A histidine lies at the heart of this site on EIIBCA-Bgl from Bacillota, set in a strand among nonpolar side chains, with acidic residues around the rim. The starting binder laid two helices across that surface. Every structure and outcome here was computed, so the changes in binding are predictions and were never measured.

The target sequence: MFDSLKKMFEKNAKTISLKAVEDGRTIPMDEVNDQTFAQELLGPGIAIVPSNGTVVSPINGTIATVMDTKHAVCIQGEDGLELIVHAGLDTVELNGKYYQTYKEIGDQVKAGDVLLEFDLEEITKAGYDVTTPIVITNLGDYKITKCLTGQQVKAGEEVIQLTKQ

The starting binder: GYRQQVEELYEELRVLRRQMKAARASGAPGSKARQTEVFFQQIAVFAQVDITKALLAAEERAERGEPPQ

The two are predicted to dock like this:
């Protein structure tokens, strides 16, 4: 009886899985060297210090915006979440140099679809931090029930689990 | 200066963060449309943060006599 009720309760909870956008090491948002992200001015989330420059979608959804300088992609998820994926810190000065985007406003994406690529080696040589925050702007009454920081991950692996009743 | 402009933009982000919280809490019709509206406002202000921080960094390099990026 108790096991059946626990399974039914868990099955009725709404759960959203956000996937790693890059291969690399996950870090907590408050360790990002940029006040916008570290103070969660746009919302909570996780960041990845990437090992290569391929950035994929963390969810299924629709591209809401691609920044003019190509370093950030904003996604409206199928589940109503609104996300910002921000590849690198303070790289707007590069004016899109070393970035290539593959998506446009209105495009449908699935988790794991390539959003953009950047030249990790050249951006690092130029003195920029390649850390990539993944921000949830409208968390609401979801709770972050899993947030896998300090882990080596591959793009597409779950890094955040959100749950609400 | 650019440093003060960045601080003002951070305050704008804090205001928008509170507006998003309010939009999420509302049960009224149009709550999702309001969330999307705030989302795009956050993106716009954040883009200005990025640009203004870059201008500040360039100004600080010039003050130190360093070449442009």
């Amino acid at each position: 009886m108790f096991d059946s009720l626990k399974k039914m309760f868990e099955k009725n909870a709404k759960t959203i899985s956000l996937k790693a956008v890059e291969d690399g090491r996950t870090i907590p948002m408050d360790e990002v060297n940029d006040q916008t992200f570290a103070q969660e001015l746009l919302g909570p989330g996780i960041a990845i210090v990437p090992s290569n420059g391929t950035v994929v979608s963390p969810i299924n959804g629709t591209i809401a915006t691609v920044m003019d300088t190509k370093h950030a992609v904003c996604i409206q998820g199928e589940d109503g979440l609104e996300l910002i994926v921000h590849a690198g810190l303070d790289t707007v000065e590069l004016n899109g140099k070393y970035y290539q985007t593959y998506k446009e406003i209105g495009d449908q994406v699935k988790a794991g679809d390539v959003l953009l690529e950047f030249d990790l080696e050249e951006i690092t040589k130029a003195g920029y931090d390649v850390t990539t925050p993944i921000v949830i702007t409208n968390l609401g009454d979801y709770k972050i029930t899993k947030c896998l920081t300090g882990q080596q991950v591959k793009a597409g692996e779950e890094v955040i689990q959100l749950t609400k009743q | 200066g650019y440093r003060q402009q960045v601080e003002e933009l951070y305050e704008e982000l804090r205001v928008l963060r509170r507006q998003m919280k309010a939009a999420r809490a509302s049960g009224a019709p149009g709550s999702k449309a309001r969330q999307t509206e705030v989302f795009f406002q956050q993106i716009a202000v954040f883009a200005q943060v990025d640009i203004t921080k870059a201008l500040l960094a360039a100004e600080e390099r010039a003050e130190r006599g360093e070449p442009p990026q």

All substitutions were in the binder, each design being built on the current lead.

The first design, with arginine in place of Tyr10 and isoleucine in place of Val38, showed a predicted gain in affinity. On the first helix, the tyrosine had rested against the target's Gln35 and Leu41. Arginine kept that packing and added a salt bridge to the target's Asp34 and a hydrogen bond to its Thr36. Position 38, on the second helix, made no lasting contact either way. The arginine was the likelier cause, though the substitutions were not separated, and both passed into the current lead.

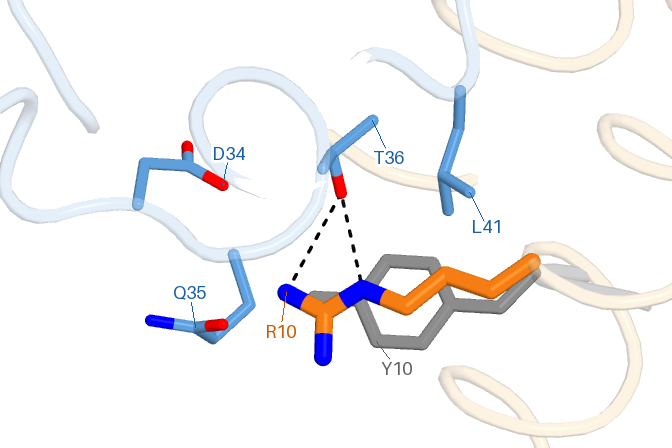
Arginine in place of Tyr10, with the old side chain gray, the new one orange, and the target's Asp34, Gln35, Thr36 and Leu41 blue. In every panel, a dashed line is a polar contact in that particular model; a bond that most other predictions lack is treated as absent in the text.

What methionine in place of Phe39 produced was weaker predicted binding. From the second helix, the ring had covered the target's Ala64, Gln76, Glu82 and Thr137, whereas methionine reached only Cys74 and Glu82. A thin, flexible chain probably could not cover this stretch of sheet as a flat ring did, and the phenylalanine stayed.

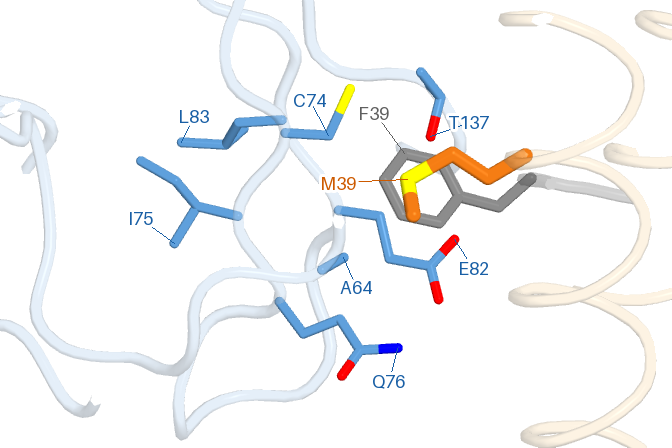
Methionine in place of Phe39, near the target's Ala64, Cys74, Gln76, Glu82 and Thr137.

With tyrosine in place of Arg17 and leucine in place of Ile43, the modelled association seemed to deteriorate. The tyrosine lay against the target's Leu42 and Gly43 but gave up the arginine's hydrogen bond to the Glu40 backbone. On the second helix, the leucine kept the target's Cys74 while trading Thr65 for Ile84. Either change could have been responsible, and neither was kept.

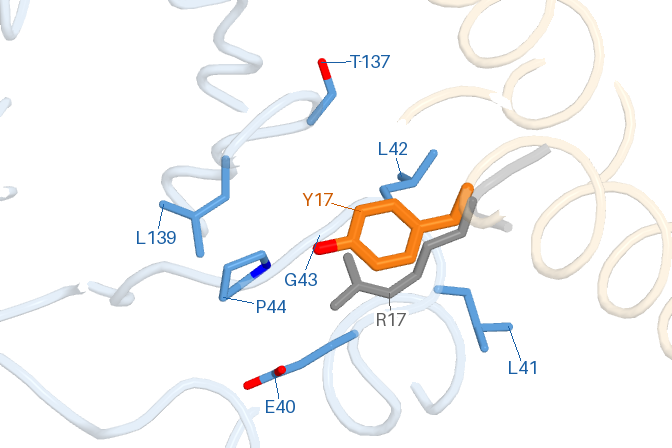
Tyrosine in place of Arg17, beside the target's Glu40, Leu41, Leu42 and Gly43.

When tyrosine went back in place of Arg10, together with lysine in place of Phe40, predicted engagement likely faded. The links to the target's Asp34 and Thr36 disappeared, and the lysine found no regular partner where the phenylalanine had leaned on the target's Ala64. This fitted a useful role for Arg10, although the missing ring could equally have mattered. The current lead stood.

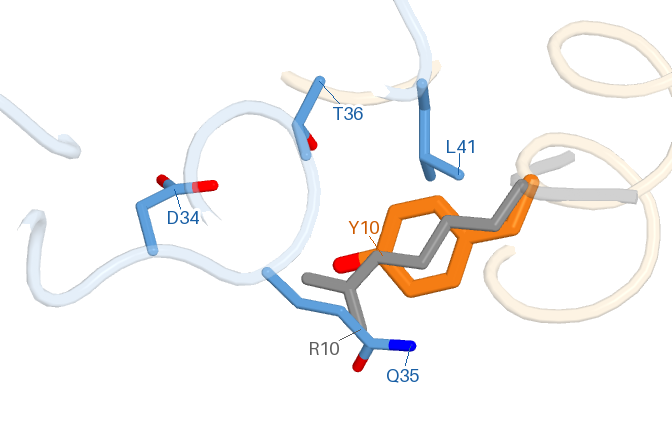
Tyrosine in place of Arg10, next to the target's Asp34, Gln35, Thr36 and Leu41.

Alanine in place of Phe46 gave essentially no change in computed affinity. This was surprising, since the ring, midway along the second helix, had touched the target's Thr36, Phe37, Leu42, Met67 and the central histidine, His86. Alanine retained only Leu42, while the binder's neighbouring Ala47 picked up Met67. Perhaps the ring cost about as much to accommodate as its contacts returned. The alanine was not adopted.

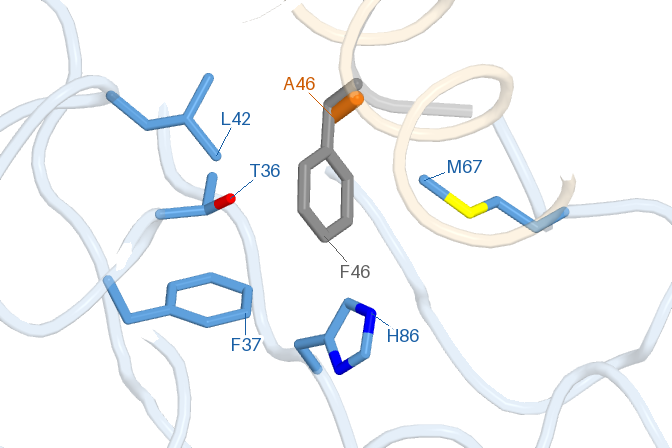
Alanine in place of Phe46, among the target's Thr36, Phe37, Leu42, Met67 and His86.

Histidine in place of Arg24, paired with tyrosine in place of Phe46, left predicted binding about the same. At the end of the first helix, the histidine touched the target's Gly140 but lost the arginine's hydrogen bonds to the backbone of Gly140 and Tyr142. The tyrosine preserved the old ring's packing and added a hydrogen bond to the target's His86. The effects may have been small or may have cancelled, and the current lead was unchanged.

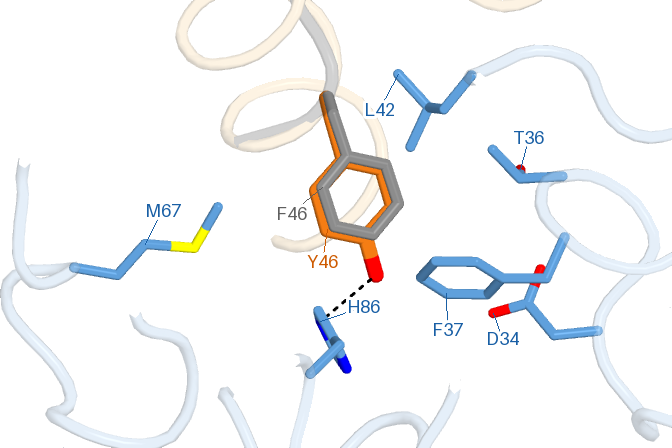
Tyrosine in place of Phe46, with the target's Thr36, Phe37, Leu42, Met67 and His86.

With valine in place of Arg61, the association appeared to worsen in the prediction. Far along the second helix, the arginine had formed a salt bridge with the target's Glu93, and the short, neutral valine made no lasting contact. Nothing else shifted at the interface, which pointed to that charge pair as valuable despite its peripheral position. Arg61 was retained.

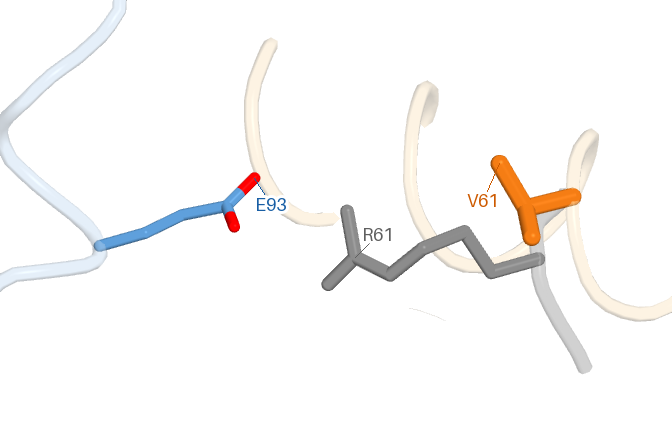
Valine in place of Arg61, opposite the target's Glu93.

The design carrying tyrosine in place of Ala54 and glutamate in place of Arg61 likely lost some of its predicted hold on the target. For all its bulk, the tyrosine only packed against the target's Glu93, as the alanine had. The glutamate could not pair with that acid and might have been repelled by it. The broken salt bridge was again a plausible cause, though the tyrosine may have contributed, and both were dropped.

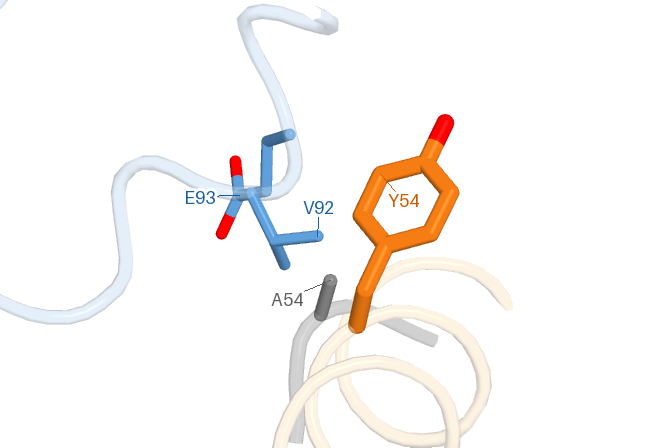
Tyrosine in place of Ala54, by the target's Val92 and Glu93.

Phenylalanine in place of Leu13 brought a large loss in predicted affinity. The leucine had nestled from the first helix against the target's Leu41 and Leu42. The ring kept both and also reached the target's Thr36, while the binder's Arg17 came away from Gly43. The contacts alone did not explain so steep a fall, but a rigid ring may have been too big for a snug space. The leucine stayed.

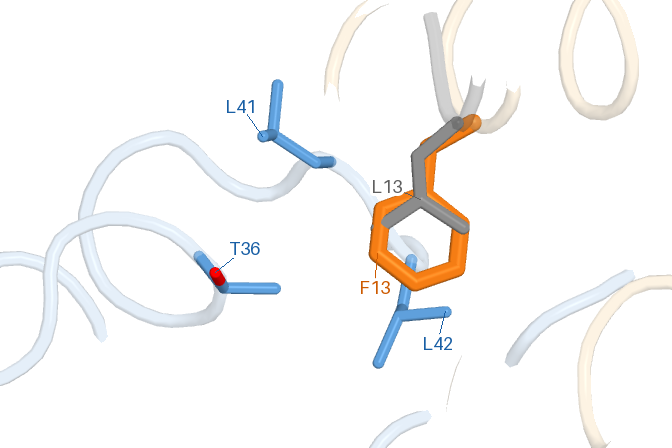
Phenylalanine in place of Leu13, against the target's Thr36, Leu41 and Leu42.

What came of lysine in place of Ile43 was much weaker modelled binding. The isoleucine had packed on the target's Thr65 and Cys74, and the lysine still touched Cys74 while hydrogen bonding to Thr65. That bond presumably could not repay the cost of drawing a charge out of water onto a largely nonpolar patch. This design was set aside.

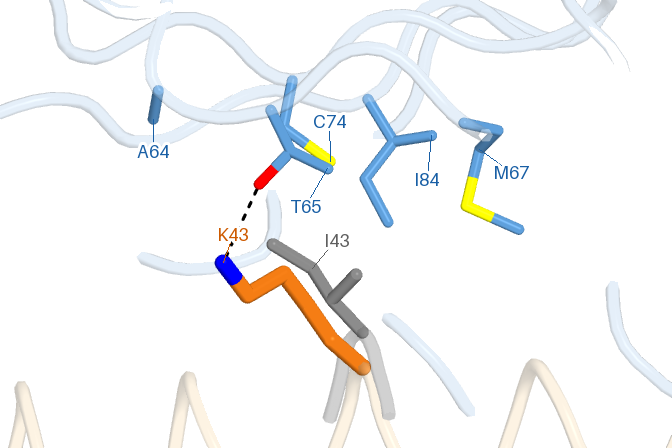
Lysine in place of Ile43, near the target's Thr65, Cys74 and Ile84.

With aspartate in place of Phe46, the computed association seemed to weaken. Like alanine, aspartate held on to the target's Leu42 alone. Since alanine had been tolerated, the missing packing was unlikely to be the whole reason, and a carboxylate in these hydrophobic surroundings was the more probable penalty. The current lead was kept.

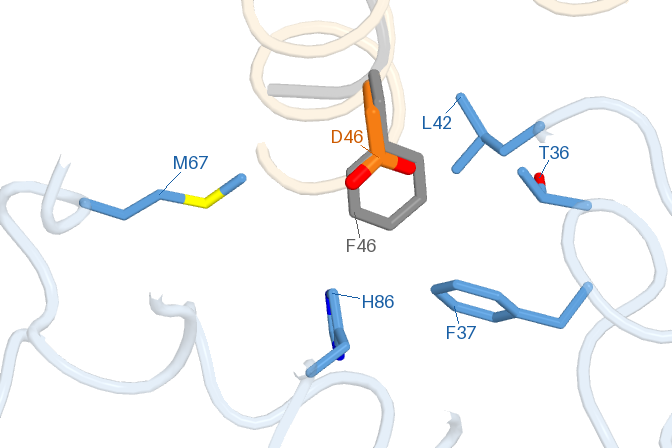
Aspartate in place of Phe46, surrounded by the target's Thr36, Phe37, Leu42, Met67 and His86.

With glutamate in place of Leu13 and lysine in place of Ala58, predicted engagement likely fell away sharply. The glutamate hydrogen bonded to the target's Thr36 and stayed against Leu41 but lost Leu42, and the binder's Arg10 no longer paired with the target's Asp34. On the second helix, the lysine made no lasting contact where alanine had grazed the target's Glu93. A charge beside the target's leucines was the stronger suspect, though it was not tested alone. Neither substitution was kept.

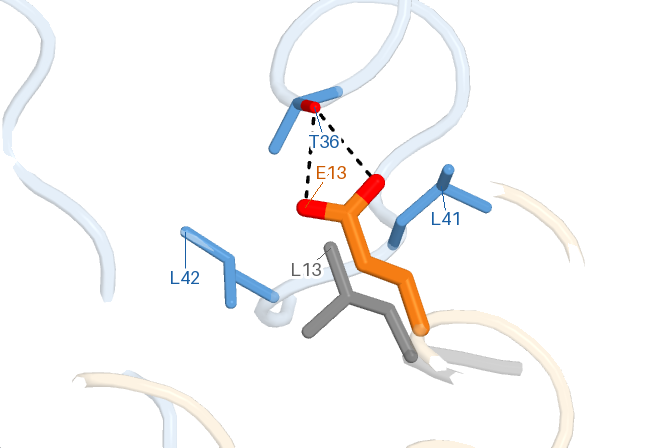
Glutamate in place of Leu13, facing the target's Thr36, Leu41 and Leu42.

Leucine in place of Phe46 registered a gain in predicted affinity. It kept the ring's contacts with the target's Phe37, Leu42, Met67 and His86, let go of Thr36 and reached Ile84. Taken with the other residues tried here, this suggested that shape mattered more than size: a branched aliphatic chain seemed to fit better than either ring, filling space that alanine left open without aspartate's charge. This design became the current lead.

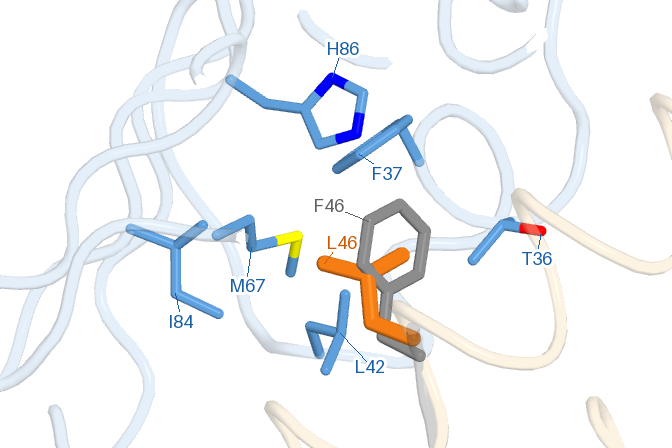
Leucine in place of Phe46, amid the target's Phe37, Leu42, Met67, Ile84 and His86.

Tyrosine in place of Phe39, combined with leucine in place of Ala54, produced weaker predicted binding. The new hydroxyl hydrogen bonded to the backbone of the target's Ile75 and Leu83, but the ring lost its packing on Cys74, Ile75 and Ile84. The leucine added the target's Val92 to the existing Glu93 contact. Burying the hydroxyl may have displaced the ring, or position 54 may have lacked room. Both substitutions were left behind.

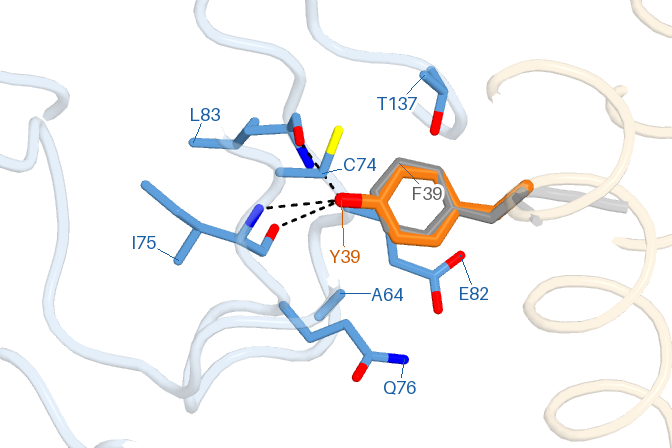
Tyrosine in place of Phe39, over the target's Cys74, Ile75, Gln76, Glu82 and Leu83.

With histidine in place of Arg17, the modelled association seemed to hold. The arginine had hydrogen bonded to the target's Glu40 backbone and packed on Leu42 and Gly43, whereas the histidine merely brushed that loop. Those contacts apparently contributed little, but with nothing gained, the arginine remained.

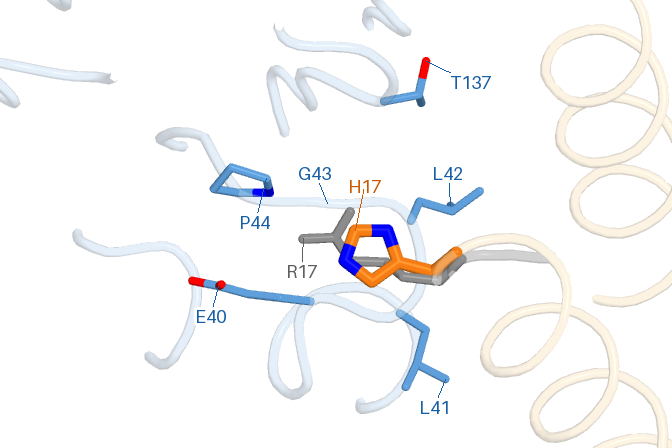
Histidine in place of Arg17, along the target's Glu40, Leu41, Leu42 and Gly43.

For glutamate in place of the binder's Gln35, predicted engagement likely remained steady. Both side chains, early in the second helix, hydrogen bonded to the target's Asn138, whose amide can partner either one. The added charge seemed to matter little, and it was not carried forward.

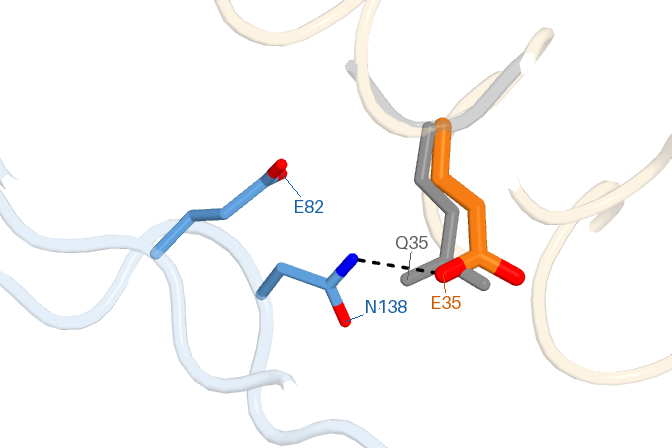
Glutamate in place of the binder's Gln35, near the target's Glu82 and Asn138.

Lysine in place of Arg24 and glutamate in place of Asp50 together made no appreciable difference to computed affinity. The lysine reproduced the arginine's backbone hydrogen bond to the target's Asn138 and its packing on Asn138 and Gly140. On the second helix, the glutamate kept the aspartate's hydrogen bonds to the target's His71 and His86. Both conserved charge and their main partners, which probably explained the tie, and the current lead stood.

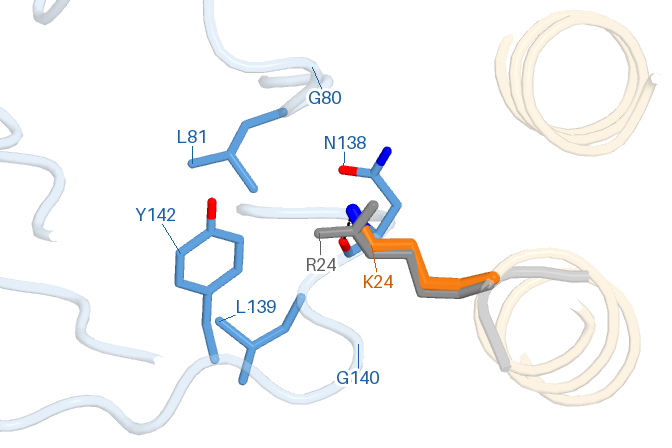
Lysine in place of Arg24, beside the target's Asn138, Leu139 and Gly140.

What methionine in place of Arg14 produced was practically unaltered predicted binding. The first helix lost a hydrogen bond to the target's Gln39 but still packed on Leu41 from this position, suggesting that the hydrogen bond was dispensable. The methionine was not taken up.

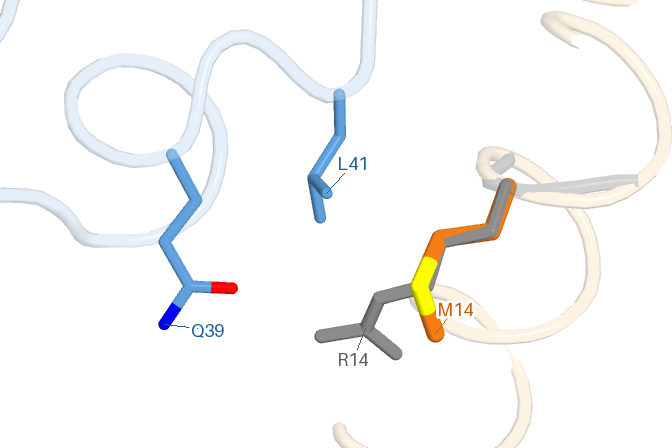
Methionine in place of Arg14, next to the target's Gln39 and Leu41.

The best design overall carried arginine in place of Tyr10, isoleucine in place of Val38 and leucine in place of Phe46. It was predicted to bind better than the starting binder, with a confidently modelled interface.

Its sequence: GYRQQVEELREELRVLRRQMKAARASGAPGSKARQTEIFFQQIAVLAQVDITKALLAAEERAERGEPPQ

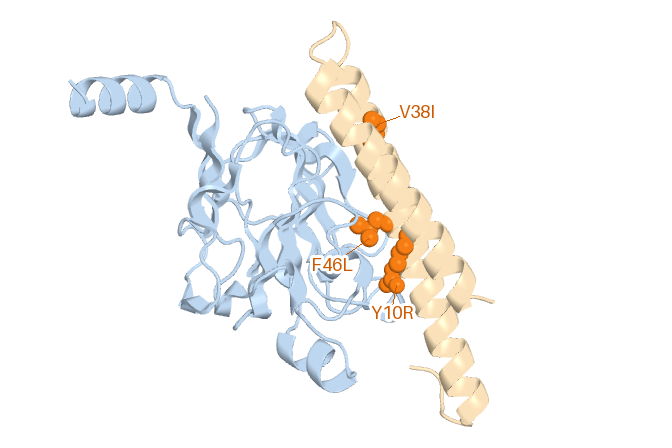
The whole final complex, with the target pale blue, the binder pale orange and the side chains that differ from the start as orange spheres.

Across the run, the predictions favored a well-fitted nonpolar core. That meant leucine at binder position 13 against the target's Leu41 and Leu42, phenylalanine at 39 over the sheet around Gln76, isoleucine at 43 on Thr65 and Cys74, and leucine at 46 beside Phe37, Met67 and His86. At the rim they favored positive charge facing the target's acids, with Arg61 on Glu93 and, less certainly, Arg10 on Asp34. Binder positions 14, 17, 24, 35 and 50 tolerated at least some substitutions. The things to avoid were charges at 13, 43 or 46, a ring at 13, loss of the ring at 39 and loss of the positive charge at 61. Extra bulk at 54 and new hydrogen bonds within the core never came with a predicted gain.